Biochemist: The site on this VOC domain-containing protein from Actinomycetes features a phenylalanine at the end of a strand, just before a proline-glycine loop. The binder is a nanobody, numbered sequentially along its chain.

Target: MGLGFQADPEERTGAPLVAIRTDDLEAARAAVEAAGGAITVEAFDFPGGRRFHFREPGGCELAVWQPAD

Starting nanobody: QVQLVESGGGLVQAGGSLRLSCTASGRTDNIFDMAWFRQAPGKEREFLATVDWSDDTTYYMDSVKGRFTISRDKGKNTVYLQMDSLKPEDTAVYYCTAFLMLDVLIEYWGQGTQVTVSS

In silico complex, binder last:
Amino acid sequence: MGLGFQADPEERTGAPLVAIRTDDLEAARAAVEAAGGAITVEAFDFPGGRRFHFREPGGCELAVWQPAD
Amino acid sequence: QVQLVESGGGLVQAGGSLRLSCTASGRTDNIFDMAWFRQAPGKEREFLATVDWSDDTTYYMDSVKGRFTISRDKGKNTVYLQMDSLKPEDTAVYYCTAFLMLDVLIEYWGQGTQVTVSS
């Protein structure tokens, strides 16, 4: 019953993101989208390698990362 | 558990500068990196910059490289974002994050601070 509300700010404050490791970030992105997930942050470089964020169909936000190593 | 508090947002004229700060408290001994993201109205969140907490290596999105500078003061558990040559397109809520290396990899988010750039 949303009346134009944005995402609940308390979800971000109280719900940290868990990051899932992959060996193939592009394949992981495709699998997320095929399973009905939505990308919320496009892939970027960080000290651990590369990662993106997504929202799974149940509404939880997660990250996927691929080591640079 | 880590808590993040951003400050330094506000209203600034185009061409101006702002410096954002974010201080981490709680279980901070496992911080892997700290980063800045932003979300403009009606847009998805976007990554801006991150700094490696151990060796101070920095990473930037191309769109802000040269205008924004991330830095850290490890002794204060604080990350900064110096934003220069601001444009109206930089108007957004800016979020601080800390990525922790625990038994799993976990990213904590701050509440955000509003930056508004007037033309």
């Amino acid at each position: 019953m949303g009346l134009g509300f944005q995402a609940d700010p308390e979800e971000r404050t109280g719900a940290p993101l868990v990051a899932i490791r992959t060996d193939d970030l592009e394949a992981a992105r495709a699998a997320v989208e095929a399973a009905g997930g939505a990308i919320t942050v496009e892939a970027f470089d960080f000290p651990g390698g590369r990662r993106f964020h997504f929202r799974e169909p149940g509404g939880c936000e997660l990250a996927v990362w691929q080591p640079a190593d | 558990q880590v808590q993040l508090v951003e400050s330094g947002g506000g209203l600034v004229q185009a061409g101006g500068s702002l410096r954002l700060s974010c201080t981490a408290s709680g279980r901070t001994d496992n911080i892997f990196d700290m980063a800045w993201f932003r979300q403009a109205p009606g847009k998805e969140r976007e990554f801006l910059a991150t700094v490696d907490w151990s060796d101070d290596t920095t990473y930037y999105m191309d769109s802000v490289k040269g205008r924004f500078t991330i830095s850290r003061d490890k002794g204060k558990n604080t990350v900064y974002l110096q934003m220069d040559s601001l444009k109206p397109e930089d108007t957004a809520v800016y979020y601080c994050t800390a990525f922790l290396m625990l038994d799993v990899l976990i990213e904590y988010w701050g509440q955000g601070t509003q930056v508004t750039v007037s033309s």

Structural biologist: That is the target's F46. All structures and binding effects here are computed predictions, not experimental findings. Edits are always in the binder, the residues they touch are the target's, and each design is compared with the parent, the best so far.

Biochemist: Binder D33 in CDR1 touches P47. E107 in CDR3 lies against L17, pairs with its backbone, salt-bridges R51 and hydrogen-bonds H53. Would binding be better or worse after D33F and E107S?

Structural biologist: Far worse, the prediction says. No reliable pose emerges. Serine cannot make the salt bridge, but the bulk at 33 could also be responsible.

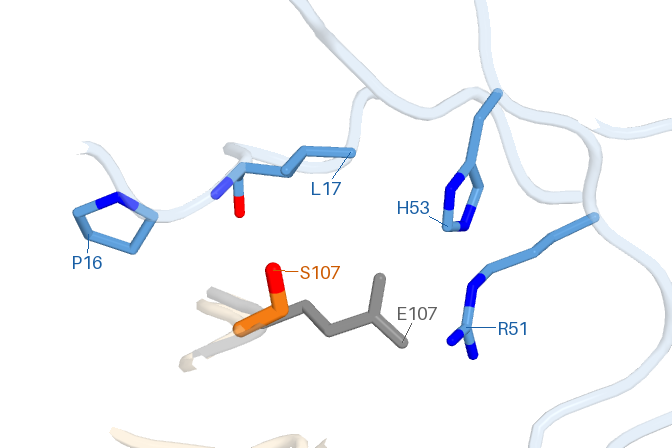
E107S laid onto the parent's pose, with the old side chain gray, the new one orange, and target P16, L17, R51 and H53 blue. Throughout, dashed lines are the polar contacts of just the one model drawn; only those that persist from model to model count as bonds in the text.

Biochemist: Binder Y59 in CDR2 covers D45, F46 and P47. Should Y59F with D33Q, beside P47, be avoided?

Structural biologist: Yes, predicted binding drops sharply, and the binder's placement is uncertain. Losing either the hydroxyl or the charge might matter.

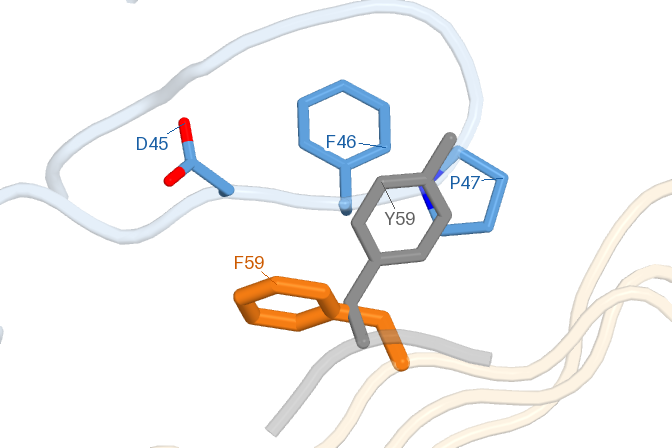
Y59F beside target D45, F46 and P47.

Biochemist: Binder D52 also touches P47. Does D52N strengthen the hold when E107R replaces R51's partner?

Structural biologist: No, modelled binding gets much weaker, with no convincing pose. An arginine facing R51 plausibly turns attraction into repulsion, though D52N may contribute.

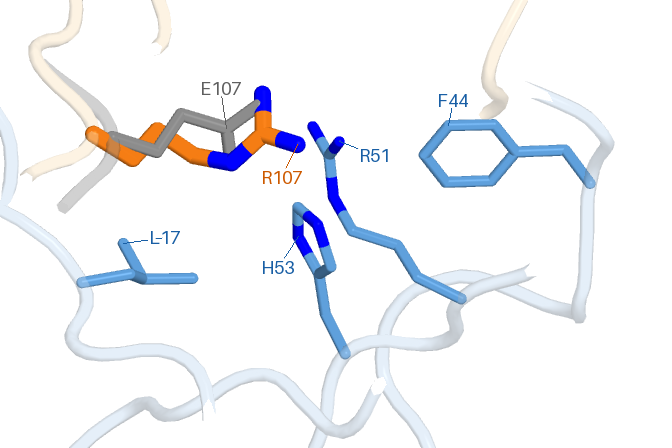
E107R laid onto the parent's pose, near target L17, F44, R51 and H53.

Biochemist: Binder V51 only grazes P47, while Y59 spans D45 to P47. Do V51L and Y59W weaken the interaction?

Structural biologist: Yes, greatly, in the prediction. W59 keeps the same partners and L51 has no lasting contact, which hardly explains so large a loss.

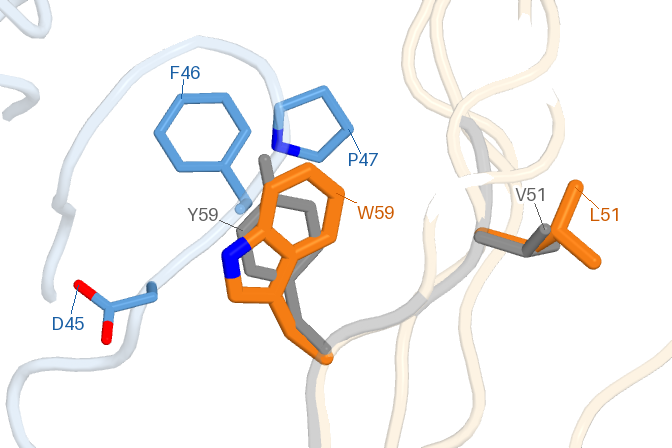
Y59W and V51L near target D45, F46 and P47.

Biochemist: In CDR3, L102 makes no lasting contact, while L105 pairs with A19's backbone and leans on W65. True or false: L102A with L105M would boost affinity.

Structural biologist: True, predicted affinity goes up, and this becomes the parent. M105 keeps both contacts and A102 adds none, so the contacts leave the gain unexplained.

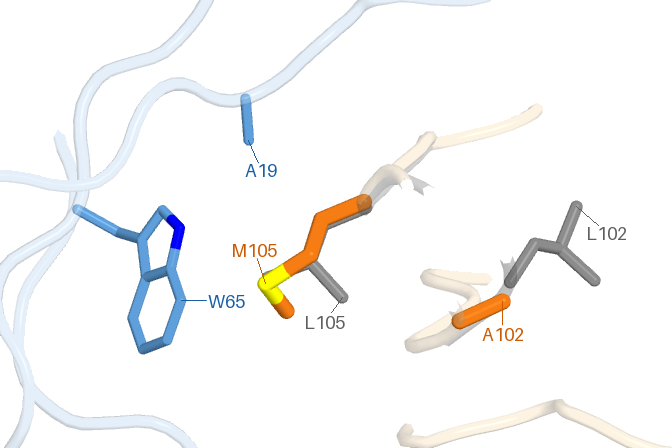
L105M and L102A near target A19 and W65.

Biochemist: Binder M101 rests on W65, and I106 on P16. What do M101N and I106L do to binding?

Structural biologist: They enhance predicted binding, and both carry forward. N101 leaves W65, but L106 reaches V18 as well as P16, and binder Q111 meets T13. Leucine may fit that nonpolar patch better, although neither edit is isolated.

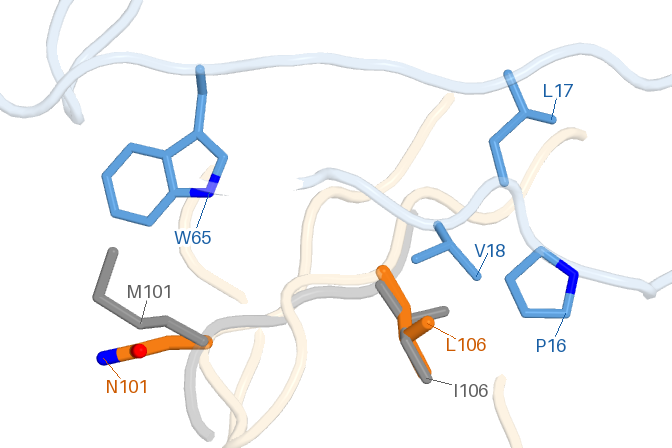
I106L and M101N near target P16, L17, V18 and W65.

Biochemist: Binder F32 lies over F46, P47 and G48, and E107 holds L17, R51 and H53. Better or worse after F32Y and E107D?

Structural biologist: Much worse, by the prediction. Both keep their partners, but binder E44 loses T40 and its salt bridge to R55, and Q111 loses T13. Perhaps the shorter acid or the added hydroxyl shifts the whole binder.

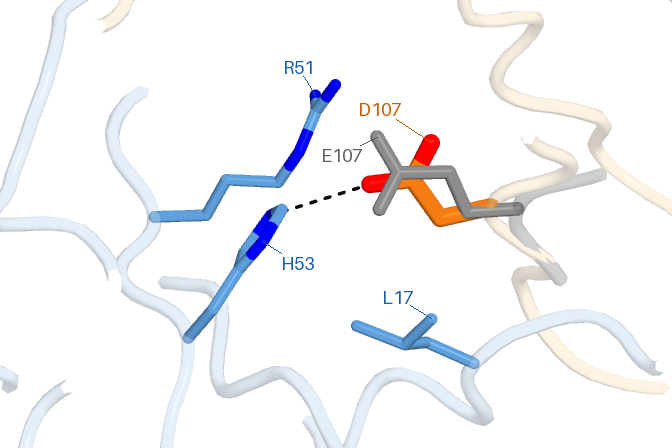
E107D with target L17, R51 and H53.

Biochemist: Binder F99 sits against A19, F46 and R51, and D33 against P47. Should D33Y with F99L be avoided?

Structural biologist: Yes, computed binding falls steeply. Y33 still touches P47, but L99 only brushes R51, and binder F32 loses all its partners. A large ring at 33 may displace its neighbor.

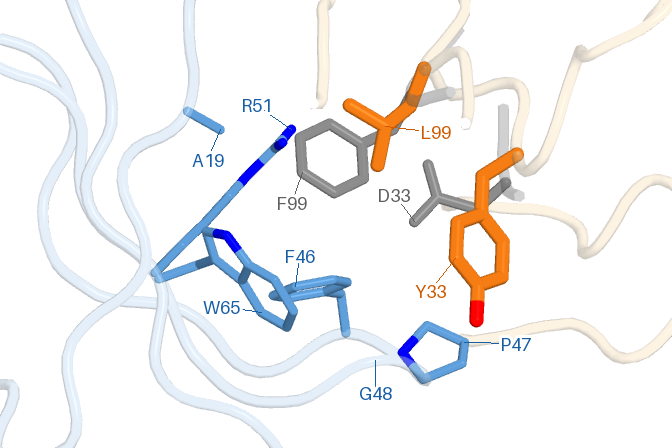
D33Y and F99L near target A19, F46, P47, G48, R51 and W65.

Biochemist: D52 and Y59 both touch P47, the tyrosine also D45 and F46. Do D52G and Y59Q strengthen the hold?

Structural biologist: No, predicted binding gets weaker. G52 scarcely reaches P47, Q59 lets go of it, and Q111 leaves T13. Binder T50 picks up P47, but probably cannot replace two side chains.

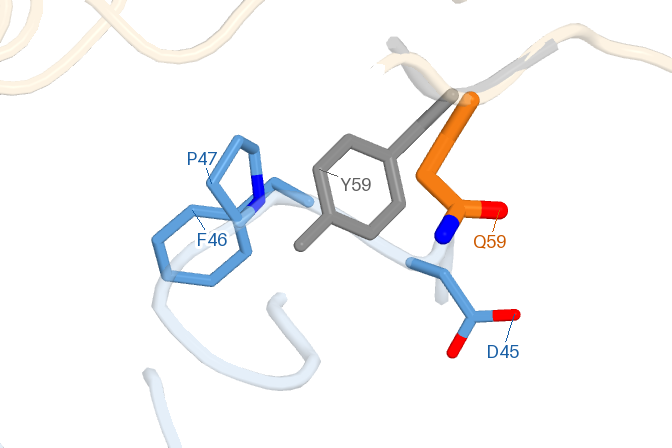
Y59Q beside target D45, F46 and P47.

Biochemist: Binder L106 covers P16 and V18, and Y108 lies on P16. Do L106V and Y108G weaken the interaction?

Structural biologist: Yes, severely in the model, which finds no dependable pose. Both edits remove nonpolar surface, and glycine may also loosen this stretch of CDR3.

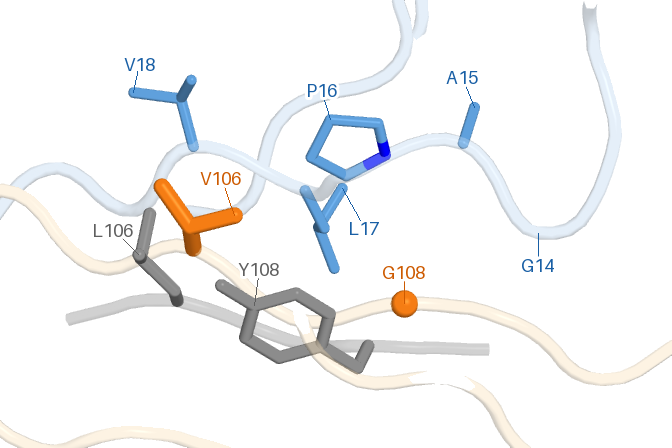
L106V and Y108G near target G14, A15, P16, L17 and V18.

Biochemist: Binder V104 skims V18, and D52 touches P47. True or false: D52L with V104G would boost affinity.

Structural biologist: False; predicted affinity goes far down. L52 keeps P47, while G104 loses contact. Binder T50 gains P47 and W109 gains H53, but D33 loses P47, and E44 trades T40 and R55 for a spot near the like-charged target E42. That suggests a less favorable seating.

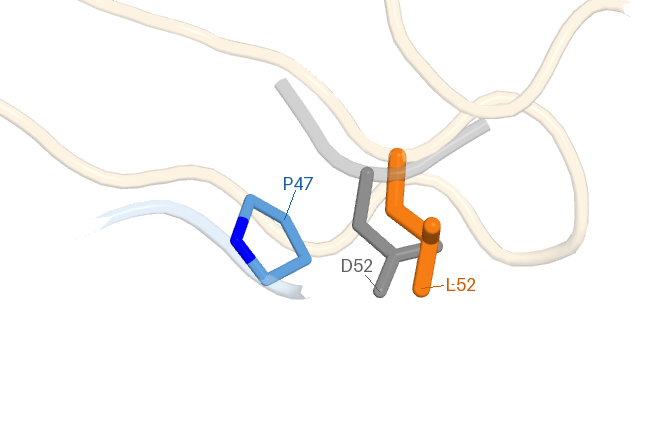
D52L beside target P47.

Biochemist: Y59 lies along D45 to P47, and M105 meets A19 and W65. Explain what Y59M with M105F does.

Structural biologist: The pair impairs modelled binding. Both retain their partners, while W109 gains H53 and Q111 loses T13. The contacts offer no clear cause.

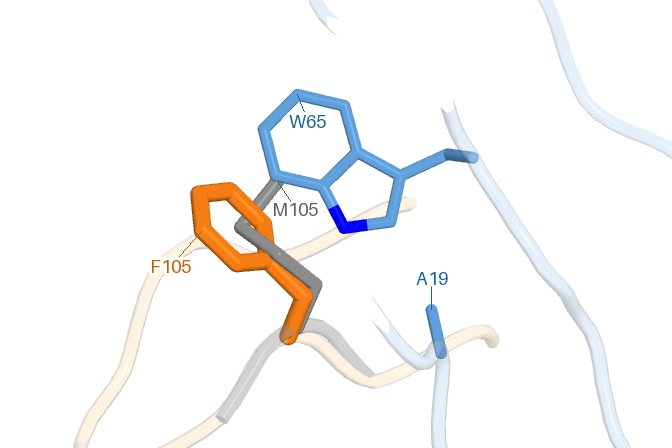
M105F with target A19 and W65.

Biochemist: F32 covers F46 to G48, with D33 on P47. Would the nanobody bind more or less tightly after F32Y and D33N?

Structural biologist: Far less tightly, the model predicts, with no trustworthy pose. Every design replacing D33 has fared badly, so its charge may matter, but F32Y has appeared in a poor design too.

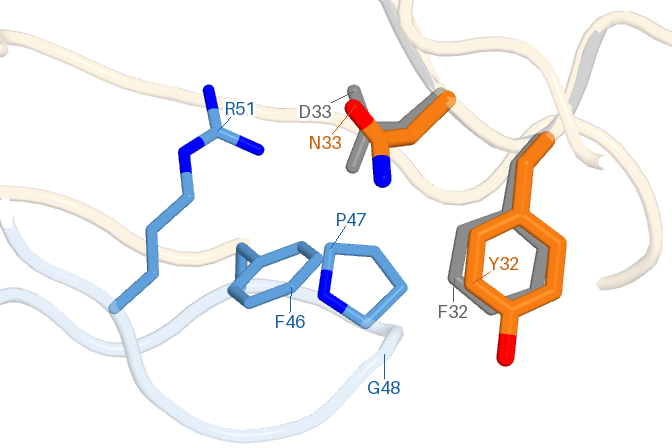
F32Y and D33N near target F46, P47, G48 and R51.

Biochemist: Should we avoid F32L, on that same loop, together with L106T, over P16 and V18?

Structural biologist: Not necessarily; the pair is predicted to be neutral, and the parent stays. L32 keeps F46 and P47, T106 keeps P16, and Q111 leaves T13. The lost G48, V18 and T13 contacts seem dispensable here.

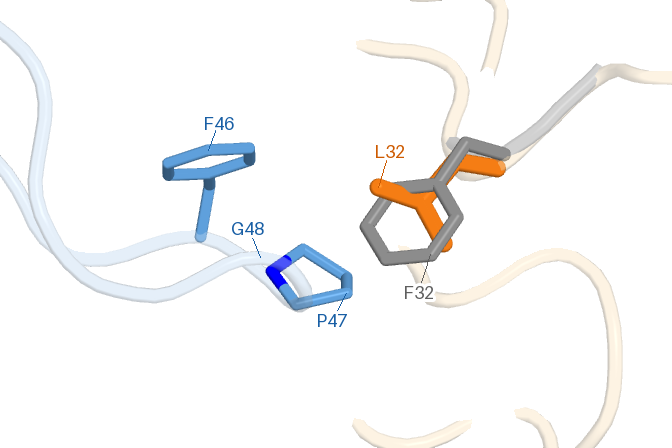
F32L with target F46, P47 and G48.

Biochemist: F99 touches A19, F46 and R51, and M105 touches A19 and W65. Does F99L, with M105L restoring the original leucine, strengthen the hold?

Structural biologist: Yes, it strengthens predicted binding, giving a new parent. L99 touches only F46, which L105 now reaches while keeping A19 and W65. The two leucines may fit around F46 better, despite the loss of binder E107's bond to H53, E44's bridge to R55 and Q111's contact with T13. The earlier setback with F99L may therefore reflect D33Y, though position 105 also differs.

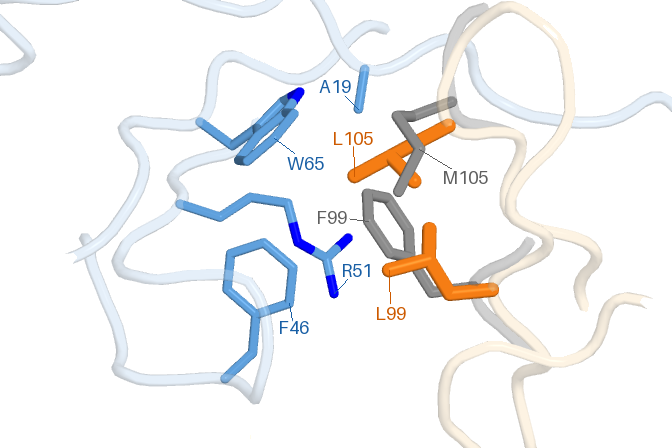
M105L and F99L near target A19, F46, R51 and W65.

Biochemist: L106 now rests on V18, and Y108 on P16. Do L106G and Y108T weaken the interaction?

Structural biologist: Yes, the predicted loss is large, and no pose is secure. Since threonine at 106 is tolerated in one pairing, losing Y108 is the common suspect, though glycine could add to the damage.

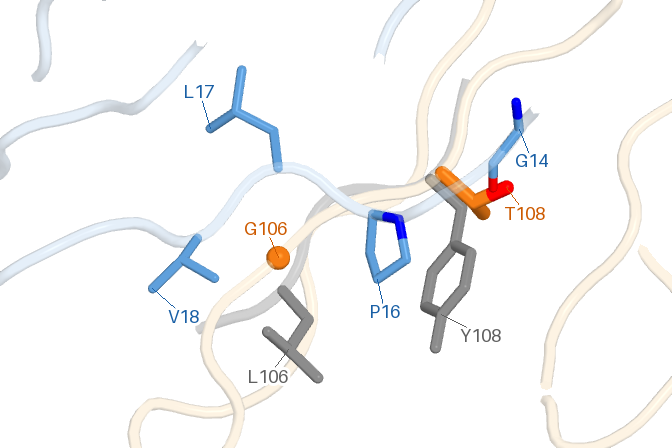
L106G and Y108T laid onto the parent's pose, near target G14, P16, L17 and V18.

Biochemist: Which design is best overall?

Structural biologist: The one carrying F99L, M101N, L102A and I106L. It has a confidently modelled interface and is predicted to bind far better than the start.

Final nanobody: QVQLVESGGGLVQAGGSLRLSCTASGRTDNIFDMAWFRQAPGKEREFLATVDWSDDTTYYMDSVKGRFTISRDKGKNTVYLQMDSLKPEDTAVYYCTALLNADVLLEYWGQGTQVTVSS

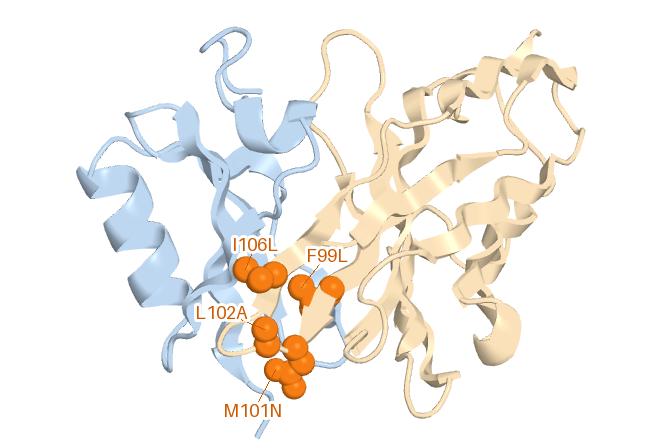
The final complex, target pale blue and binder pale orange, with side chains that differ from the start as orange spheres.

Biochemist: So what does this target want from a binder?

Structural biologist: The predictions favor nonpolar cover around the target's F46 and P47, from binder F32, Y59, L99 and L105, with leucine tolerable at 32. Binder L105 and E107 pair with the backbones of A19 and L17, the glutamate also bridging R51, while L106 and Y108 cover V18 and P16. In the framework, never edited, F37 and F47 meet the target's F44, and R45 bridges its E61.

They also favor keeping binder D33, D52, Y59, E107 and Y108, since every design replacing one loses ground. Avoid especially a large ring at 33, a positive or shortened side chain at 107, and a small one at 108. Because the edits all come in pairs, these preferences remain inferences.